# Fitting a nanobody to the strands of ribosomal protein uS11c

A binder at this site has to cover exposed hydrophobic side chains while also accommodating the arginines, lysine and polar groups around them. Burying the greasy parts is generally favorable, but burying a polar group without a partner has a cost. The target is uS11c, a protein of the chloroplast's small ribosomal subunit, and the binder is a nanobody.

Target sequence: MAKPILRIGSRKNTRSGSRKNVRRIPKGVIHVQASFNNTIVTVTDVRGRVISWSSAGTCGFRGTRRGTPFAAQTAAGNAIRAVVDQGMQRAEVRIKGPGLGRDAALRAIRRSGILLSFVRDVTPMPHNGCRPPKKRRV

Starting nanobody: EVQLVESGGGLVQAGGSLRLSCAASGSTFSNNLVGWYRQAPGKQRVVVASIIFNGSTKYSNSVKGRFTISRDNAKNTVYLQMNSLKPEDTAVYYCWLLDADVNGYWGQGTQVTVSS

Folding the sequences together gives this model.
Amino acid sequence: MAKPILRIGSRKNTRSGSRKNVRRIPKGVIHVQASFNNTIVTVTDVRGRVISWSSAGTCGFRGTRRGTPFAAQTAAGNAIRAVVDQGMQRAEVRIKGPGLGRDAALRAIRRSGILLSFVRDVTPMPHNGCRPPKKRRV
Amino acid sequence: EVQLVESGGGLVQAGGSLRLSCAASGSTFSNNLVGWYRQAPGKQRVVVASIIFNGSTKYSNSVKGRFTISRDNAKNTVYLQMNSLKPEDTAVYYCWLLDADVNGYWGQGTQVTVSS
């Protein structure tokens, strides 16, 4: 720090400003859903409320480029930037799906500075009689 | 079981307006990510707008300033107000919801056709 002193950013938004800014969310869950033609990155708090999300499509990729590793990296970076700005320090990562973007998204998440407690693959196991979460497929 | 039912589609002239509705049963919108996608003929389904639990919204660049997403928690319904419609907005519009476990649900879609 070049200057020793300044009271910076210390003024809480007096709260009287009628704007309740987004609260700090120090811990959460980062979900990566990597299909063959898209990657969606969703960040939730520990209660499952979505606080940020991005996808290859929301980043402007179209057609087959939505399934690329670069699109996934971009989607992860965009979703995570918002939560880093909100003070997220720790996260669990849950990855679903076989798409090409899963490793690229994970690499972007690892570079974010958020401490990852663990990374889980929660892809449904479709082999033989263990159907994917059938419930809502169609 | 979560079900989403879209309504409000139809034929409208360019420059006109239309309001889509999506009613949910089996889940609530207030704590979830909810949004609208559209699929033009021969194209892939793409995002149009989204809203999260705290009311924050996002829009694709092609609809910013013309479309507004909103929700009515008492009716468990999300809306897409579409103004200044263009022929390029012609598509099937789908309501989409992610629940707390990030399971995704789609409605059946409603056709919007904008004639020049």
């Amino acid at each position: 720090m070049a200057k020793p002193i300044l009271r910076i950013g210390s003024r809480k938004n007096t709260r009287s400003g009628s704007r309740k800014n987004v609260r700090r969310i120090p811990k959460g869950v980062i979900h990566v859903q990597a299909s063959f033609n898209n990657t969606i990155v969703t960040v939730t708090d520990v209660r499952g409320r979505v606080i940020s999300w991005s996808s290859a499509g929301t980043c402007g990729f179209r057609g087959t480029r939505r399934g690329t590793p670069f699109a996934a990296q971009t989607a992860a970076g965009n979703a995570i930037r918002a939560v880093v700005d909100q003070g997220m320090q720790r996260a669990e990562v849950r990855i679903k799906g076989p798409g090409l973007g899963r490793d690229a998204a994970l690499r972007a998440i690892r570079r974010s500075g958020i401490l990852l407690s663990f990374v889980r693959d929660v892809t449904p196991m479709p082999h033989n009689g263990c159907r994917p979460p059938k419930k809502r497929r169609v | 079981e979560v079900q989403l039912v879209e309504s409000g589609g139809g034929l409208v002239q360019a420059g006109g307006s239309l309001r889509l509705s999506c009613a949910a049963s089996g889940s609530t919108f207030s704590n979830n990510l909810v949004g609208w996608y559209r699929q033009a003929p021969g194209k892939q389904r793409v995002v149009v707008a989204s809203i999260i639990f705290n009311g924050s919204t996002k829009y694709s660049n092609s609809v910013k300033g013309r479309f507004t997403i909103s929700r009515d928690n008492a009716k468990n319904t999300v809306y897409l107000q579409m103004n200044s419609l263009k022929p390029e907005d012609t598509a099937v519009y789908y309501c989409w919801l992610l629940d707390a476990d990030v399971n995704g649900y789609w409605g059946q879609g409603t056709q919007v056709t904008v004639s020049s």

Numbering runs sequentially along each chain rather than following an antibody scheme. All structures here are computer predictions, and every binding outcome is judged from those models rather than measured.

At the start, the nanobody's CDR1 and CDR2 loops lie along the target's R49, V50, I51 and W53. Its CDR3 reaches the target's H31, Q33 and T42, and its framework meets the region around the target's T58 and G63. Mutations always refer to the nanobody.

## Trial 1: L33F+S50T

The binder's L33 in CDR1 rests against the target's V50 and W53, and its S50 in CDR2 touches and hydrogen-bonds to that same tryptophan. The variant's predicted interaction is far weaker than that of the starting design.

No reliable pose emerges. Both replacements add bulk beside the target's W53, so crowding is a plausible cause.

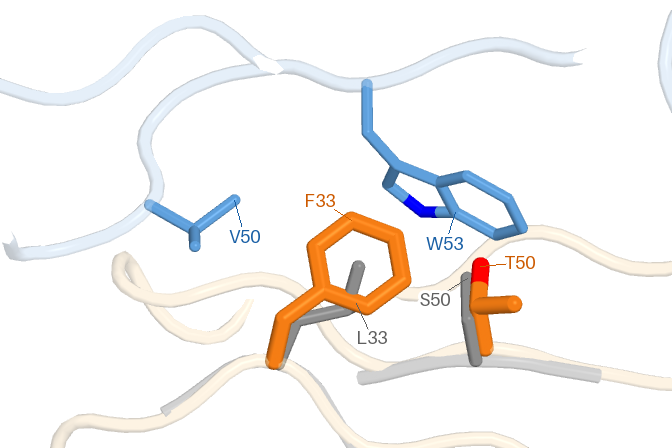
L33F+S50T laid onto the earlier pose near the target's V50 and W53, with old side chains in gray, new ones in orange and target residues in blue. Here and below, any dashes link polar atoms that lie close in one sampled model; the text goes by what most predictions agree on, which may be fewer bonds.

## Trial 2: L33I+F53D

The binder's L33, beside the target's V50 and W53, becomes a β-branched isomer. Its F53, which lies on the target's R49 and V50, becomes an acid. This form is predicted to perform far worse than the starting design.

The model cannot place it with confidence. Losing the aromatic surface or branching near the backbone could each spoil the fit.

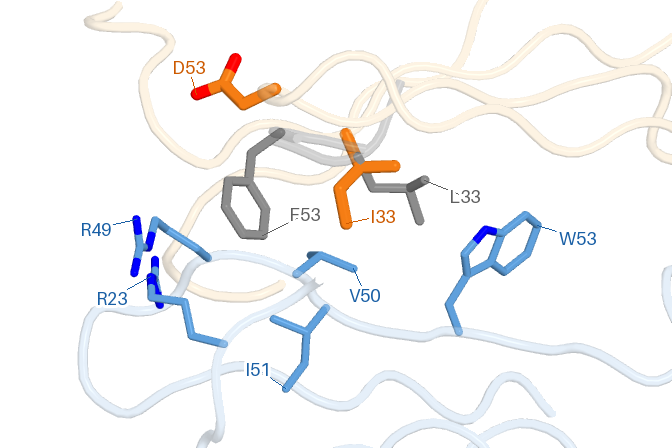
L33I+F53D laid onto the earlier pose, with the target's R23, R49, V50, I51 and W53.

## Trial 3: N31D+L33A+V102S

The binder's N31 only grazes the target's R49 and V50, while L33 covers V50 and W53. In CDR3, V102 touches the target's H31 and T42, and its backbone hydrogen-bonds to Q33. The modelled complex binds far more tightly than the starting one, and all three mutations carry forward.

D31 now lies against the target's R49 and pairs backbone to backbone with V50. A33 keeps contact with V50, and S102 hydrogen-bonds to the target's T42. Elsewhere, the binder's L98 meets the target's W53, and the backbones of A100 and D101 bond to the target's H31 and K96 respectively. The binder's S50 and K58 lose their hydrogen bonds to W53. Smaller side chains may let the loops settle closer, though no single mutation can take the credit.

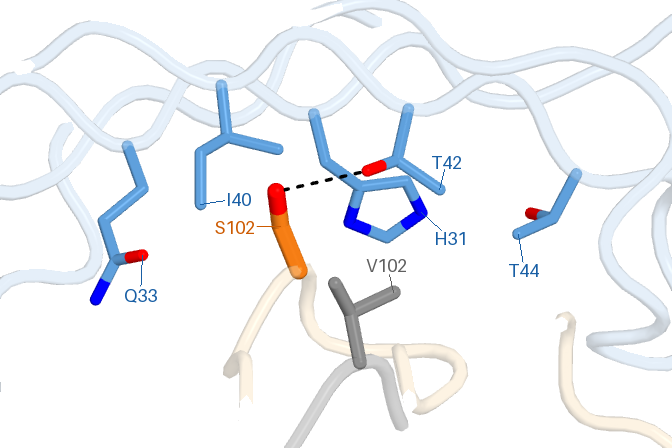
V102S among the target's H31, Q33, I40, T42 and T44.

## Trial 4: F53Y

The binder's F53 now sits against the target's R49 and I51. With a hydroxyl added to its ring, the computed interaction gains strength over the best design so far, and Y53 stays.

Tyrosine touches the same residues, so the contacts do not explain the gain. A ring with a polar tip may simply suit a spot bordered by arginine.

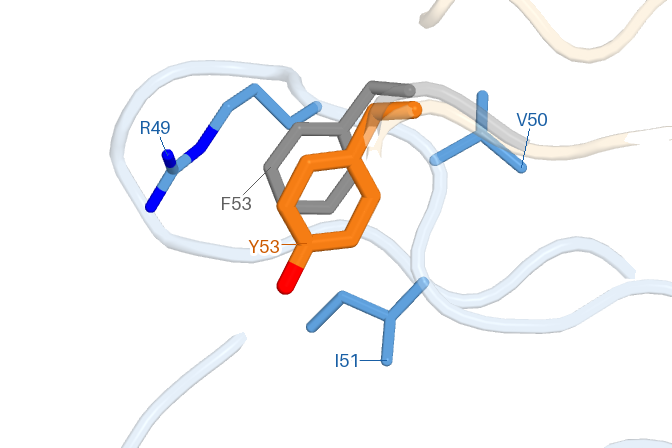
F53Y beside the target's R49, V50 and I51.

## Trial 5: A33F+I52N+D99H

In the current model, the binder's A33 touches the target's V50 and W53, I52 meets I51, and D99 brushes T42 and V50. The variant is expected to perform far worse than the best design so far.

Its placement is uncertain. Phenylalanine at binder position 33 again accompanies a lost pose, but making a hydrophobic contact polar at position 52 could also be responsible.

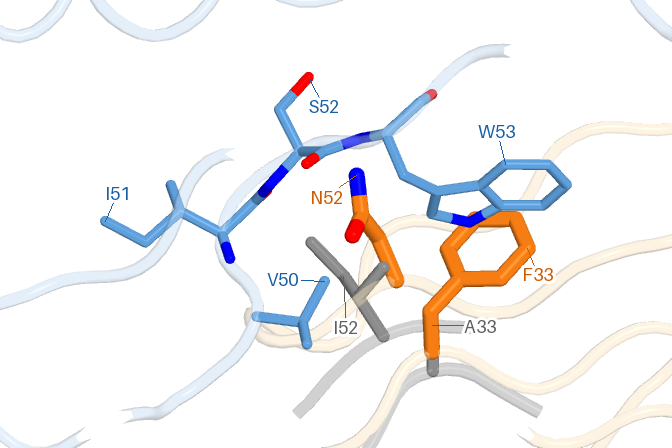
A33F+I52N laid onto the earlier pose near the target's V50, I51, S52 and W53.

## Trial 6: D31Y+Y53D+S102T

The binder's D31 contacts the target's R49 and the V50 backbone, Y53 covers R49 and I51, and S102 bonds to T42. The predicted complex binds far less tightly than the best design so far.

Y31 preserves the old contacts, and T102 keeps its hydrogen bond while also touching the target's Q33 and I40. D53 forms a salt bridge with the target's R49 but leaves I51. An exposed ion pair may be poor compensation for a ring's packing, although the other mutations cloud that reading.

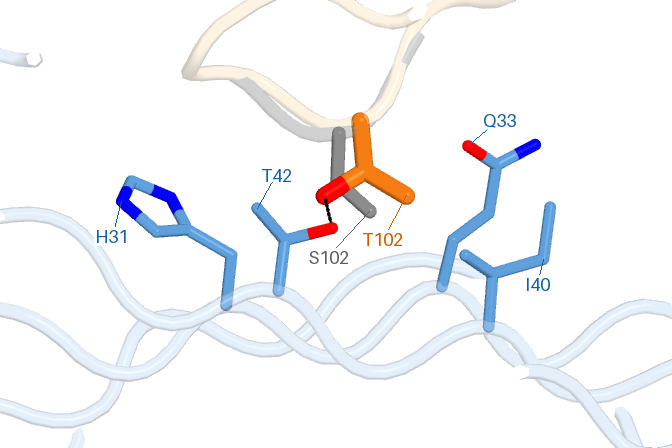
S102T with the target's H31, Q33, I40 and T42.

## Trial 7: D101Y

The binder's D101 hydrogen-bonds to the target's K96 through its backbone. The variant's modelled interaction keeps about the strength of the best design so far, and the mutation is not kept.

Y101 makes the same bond, which probably explains why such a different side chain matters so little here.

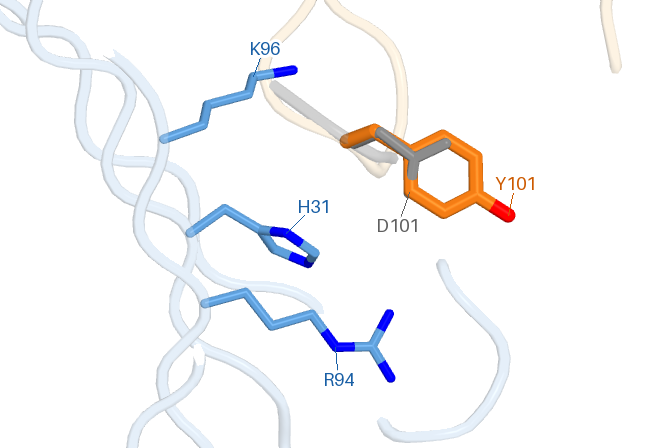
D101Y near the target's H31, R94 and K96.

## Trial 8: Y53F+D99N

The binder's Y53 lies on the target's R49 and I51, while D99 has only glancing contact with T42 and V50. This form is predicted to perform worse than the best design so far.

F53 holds its contacts and also reaches the target's R23, and N99 remains peripheral. The loss agrees with the preference for tyrosine in trial 4, though D99N may contribute.

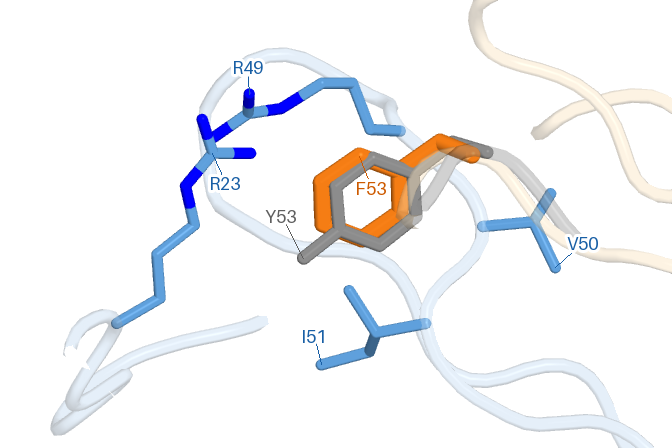
Y53F with the target's R23, R49, V50 and I51.

## Trial 9: N32L+S50A+L98P

The binder's N32 skims the target's V50, S50 touches W53, and L98 nestles among I40, T42 and W53. The complex is computed to bind far less tightly than the best design so far.

No dependable pose is found. L98P is a natural suspect, since proline shortens a well-packed side chain and constrains the backbone, but it is not tested alone.

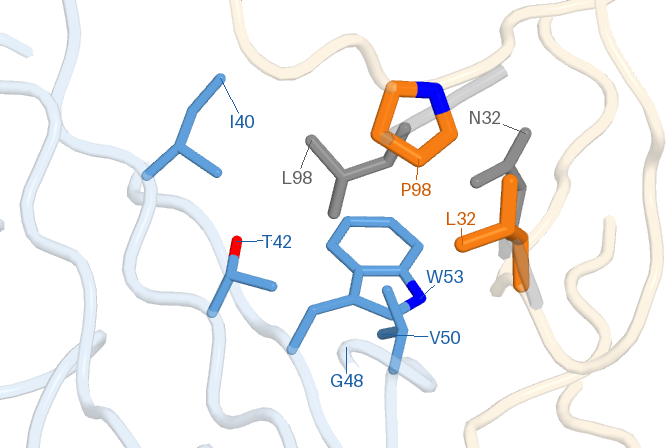
L98P and N32L laid onto the earlier pose, with the target's I40, T42, G48, V50 and W53.

## Trial 10: D31R+N32S+S102V

The binder's D31 meets the target's R49 and V50, N32 lightly touches V50, and S102 bonds to T42. The predicted interaction loses strength against the best design so far.

R31 retains the backbone pairing and adds the target's G48, while S32 changes little. V102 touches the target's H31, Q33 and T42 but has no hydroxyl to offer, and the binder's D101 loses its bond to K96. The missing hydrogen bonds, or a positive charge beside the target's R49, could explain the decline.

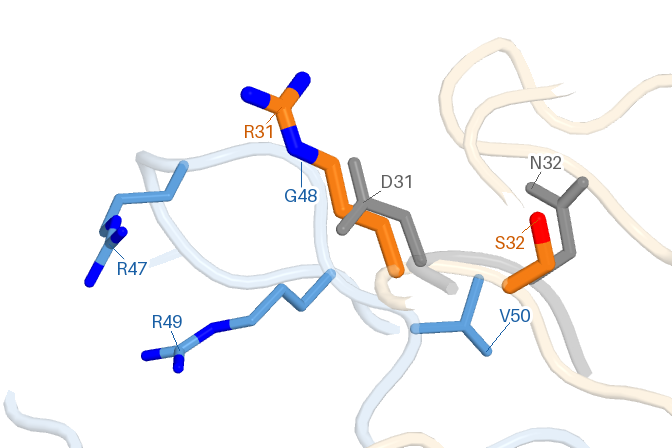
D31R and N32S beside the target's R47, G48, R49 and V50.

## Trial 11: D31W+D101N+S102H

The binder's D31, D101 and S102 hydrogen-bond to the target's V50, K96 and T42 respectively. In the prediction, this form performs far worse than the best design so far.

The model settles on no convincing pose. Position 101 has already tolerated a large change, so the bulky rings at binder positions 31 and 102 seem likelier causes.

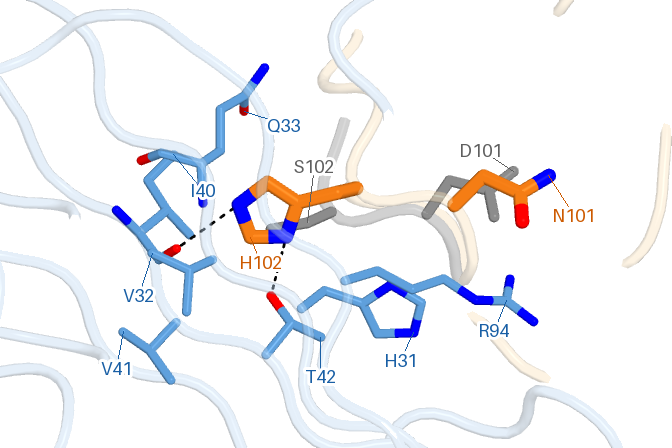
S102H and D101N with the target's H31, V32, Q33, I40, V41, T42 and R94.

## Trial 12: D101Y+G104E

The binder's D101 has its backbone bond to the target's K96, while G104 makes no lasting contact. The modelled complex binds more tightly than the best design so far, and both mutations carry forward.

Y101 keeps the bond and now leans on the target's H31, while E104 rests against I40. Because D101Y alone was neutral, G104E appears to make the difference, at least alongside Y101. Glutamate's methylene groups offer packing surface that glycine lacks, and may also steady the loop.

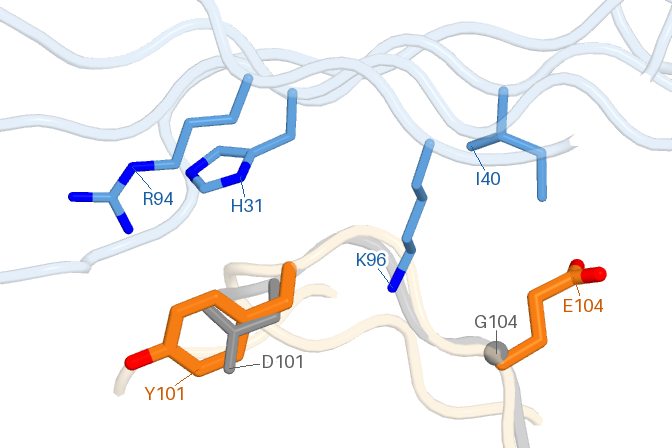
D101Y+G104E near the target's H31, I40, R94 and K96.

## Trial 13: T28I+N32S+D99Y

The binder's T28 has no consistent target contact, N32 grazes the target's V50, and D99 grazes T42 and V50. The computed interaction gains strength over the best design so far, so all three are kept.

I28 stays off the target, S32 remains marginal, and Y99 adds only a light touch on the target's G48. The clearer change is at the binder's Y101, which now lies against and hydrogen-bonds to the target's R94. Its backbone also takes over the bond to H31 from the binder's A100, which loses contact with G48 as well. The benefit may be indirect, through a shift in CDR3.

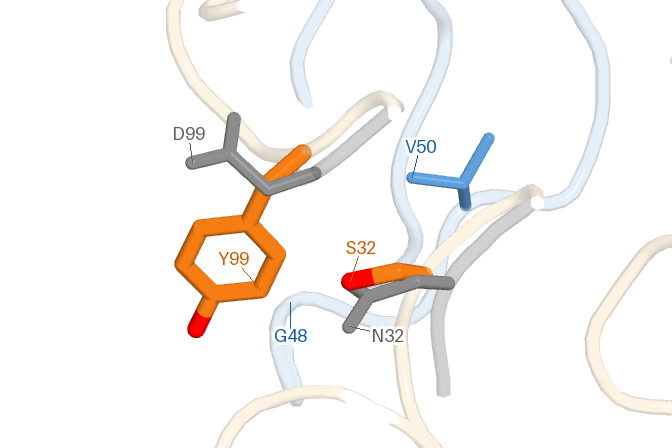
D99Y and N32S near the target's G48 and V50.

## Trial 14: D31E+I52V+S102T

The binder's D31 contacts the target's R49 and V50, and I52 contacts I51. S102 now fits against the target's Q33 and I40, hydrogen-bonding to T42 and the backbones of H31 and I40. This form is expected to perform worse than the best design so far.

E31 behaves like aspartate, V52 adds the target's V50, and Y53 gains a backbone pairing with it. T102, however, trades serine's whole network for a backbone bond to the target's K96, and the binder's Y101 gains H31 but loses V122. The extra methyl group may be hard to accommodate, though the effect is not isolated.

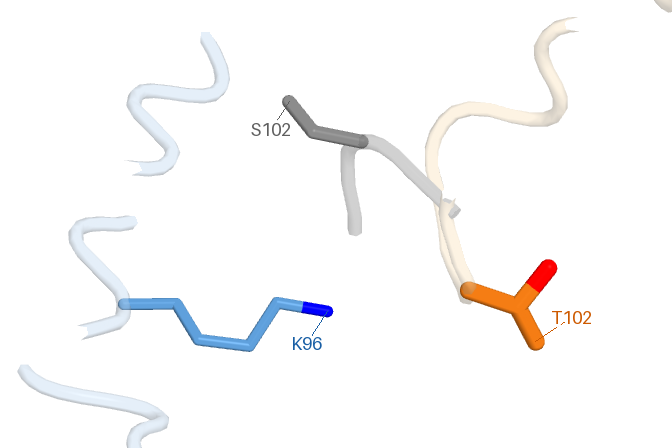
S102T near the target's K96, with the old binder laid onto the new pose.

## Trial 15: D31N

The binder's D31 lies against the target's R49 and pairs with the V50 backbone. The variant's predicted complex binds about as tightly as the best design so far, and D31 stays.

N31 keeps both interactions and also touches the target's G48. The negative charge therefore seems dispensable, even next to an arginine.

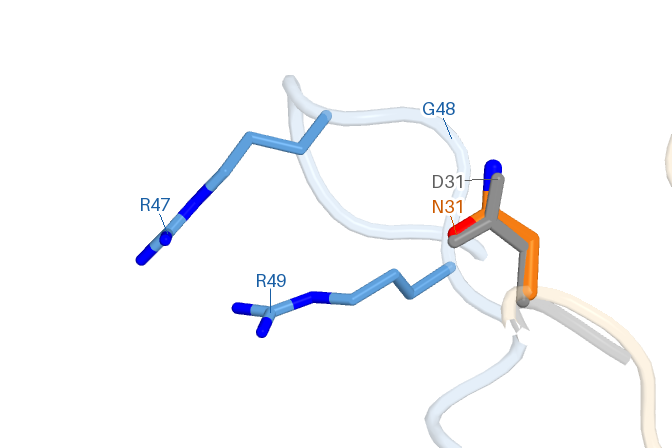
D31N beside the target's R47, G48 and R49.

## What this target wants

The best design overall comes from trial 13. It carries T28I, N31D, N32S, L33A, F53Y, D99Y, D101Y, V102S and G104E. Its interface is modelled with confidence, and it is predicted to bind far better than the start.

Final nanobody: EVQLVESGGGLVQAGGSLRLSCAASGSIFSDSAVGWYRQAPGKQRVVVASIIYNGSTKYSNSVKGRFTISRDNAKNTVYLQMNSLKPEDTAVYYCWLLYAYSNEYWGQGTQVTVSS

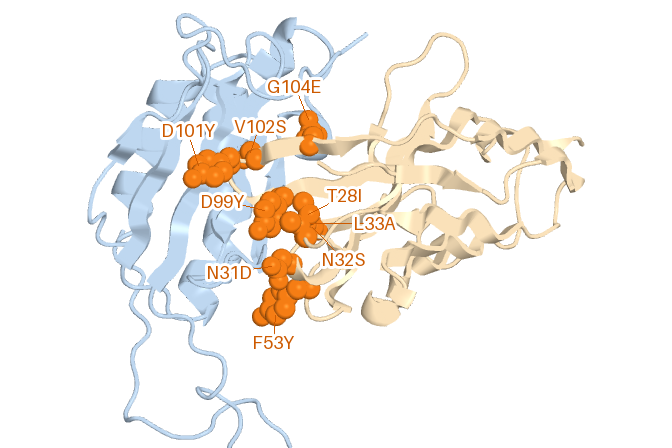
The whole final complex, with the target in pale blue, the binder in pale orange and side chains that differ from the start as orange spheres.

The predictions favor close packing along the target's R49, V50, I51 and W53. On the binder, that means aspartate or asparagine at 31, a small alanine at 33, isoleucine at 52 and a ring at 53, preferably tyrosine. The binder's S50, W96 and L98 surround the target's W53, while framework V47 and Q44 meet the target's T58 and R62–G63.

In CDR3, the models favor a small hydrogen-bonding serine at 102 facing the target's T42, and glutamate rather than glycine at 104 against I40. The binder's Y101 bonds to the target's H31 and K96 through its backbone, with its ring by R94 and V122, and N103 also bonds to K96.

The changes to avoid are inferred from combined mutations, so they are less certain. They include phenylalanine or isoleucine at binder position 33, large side chains at 31, proline at 98, anything bigger than serine at 102, and aspartate in place of the ring at 53. Despite the target's many positive charges, the predictions point to fit and hydrogen bonding more than to charge pairing.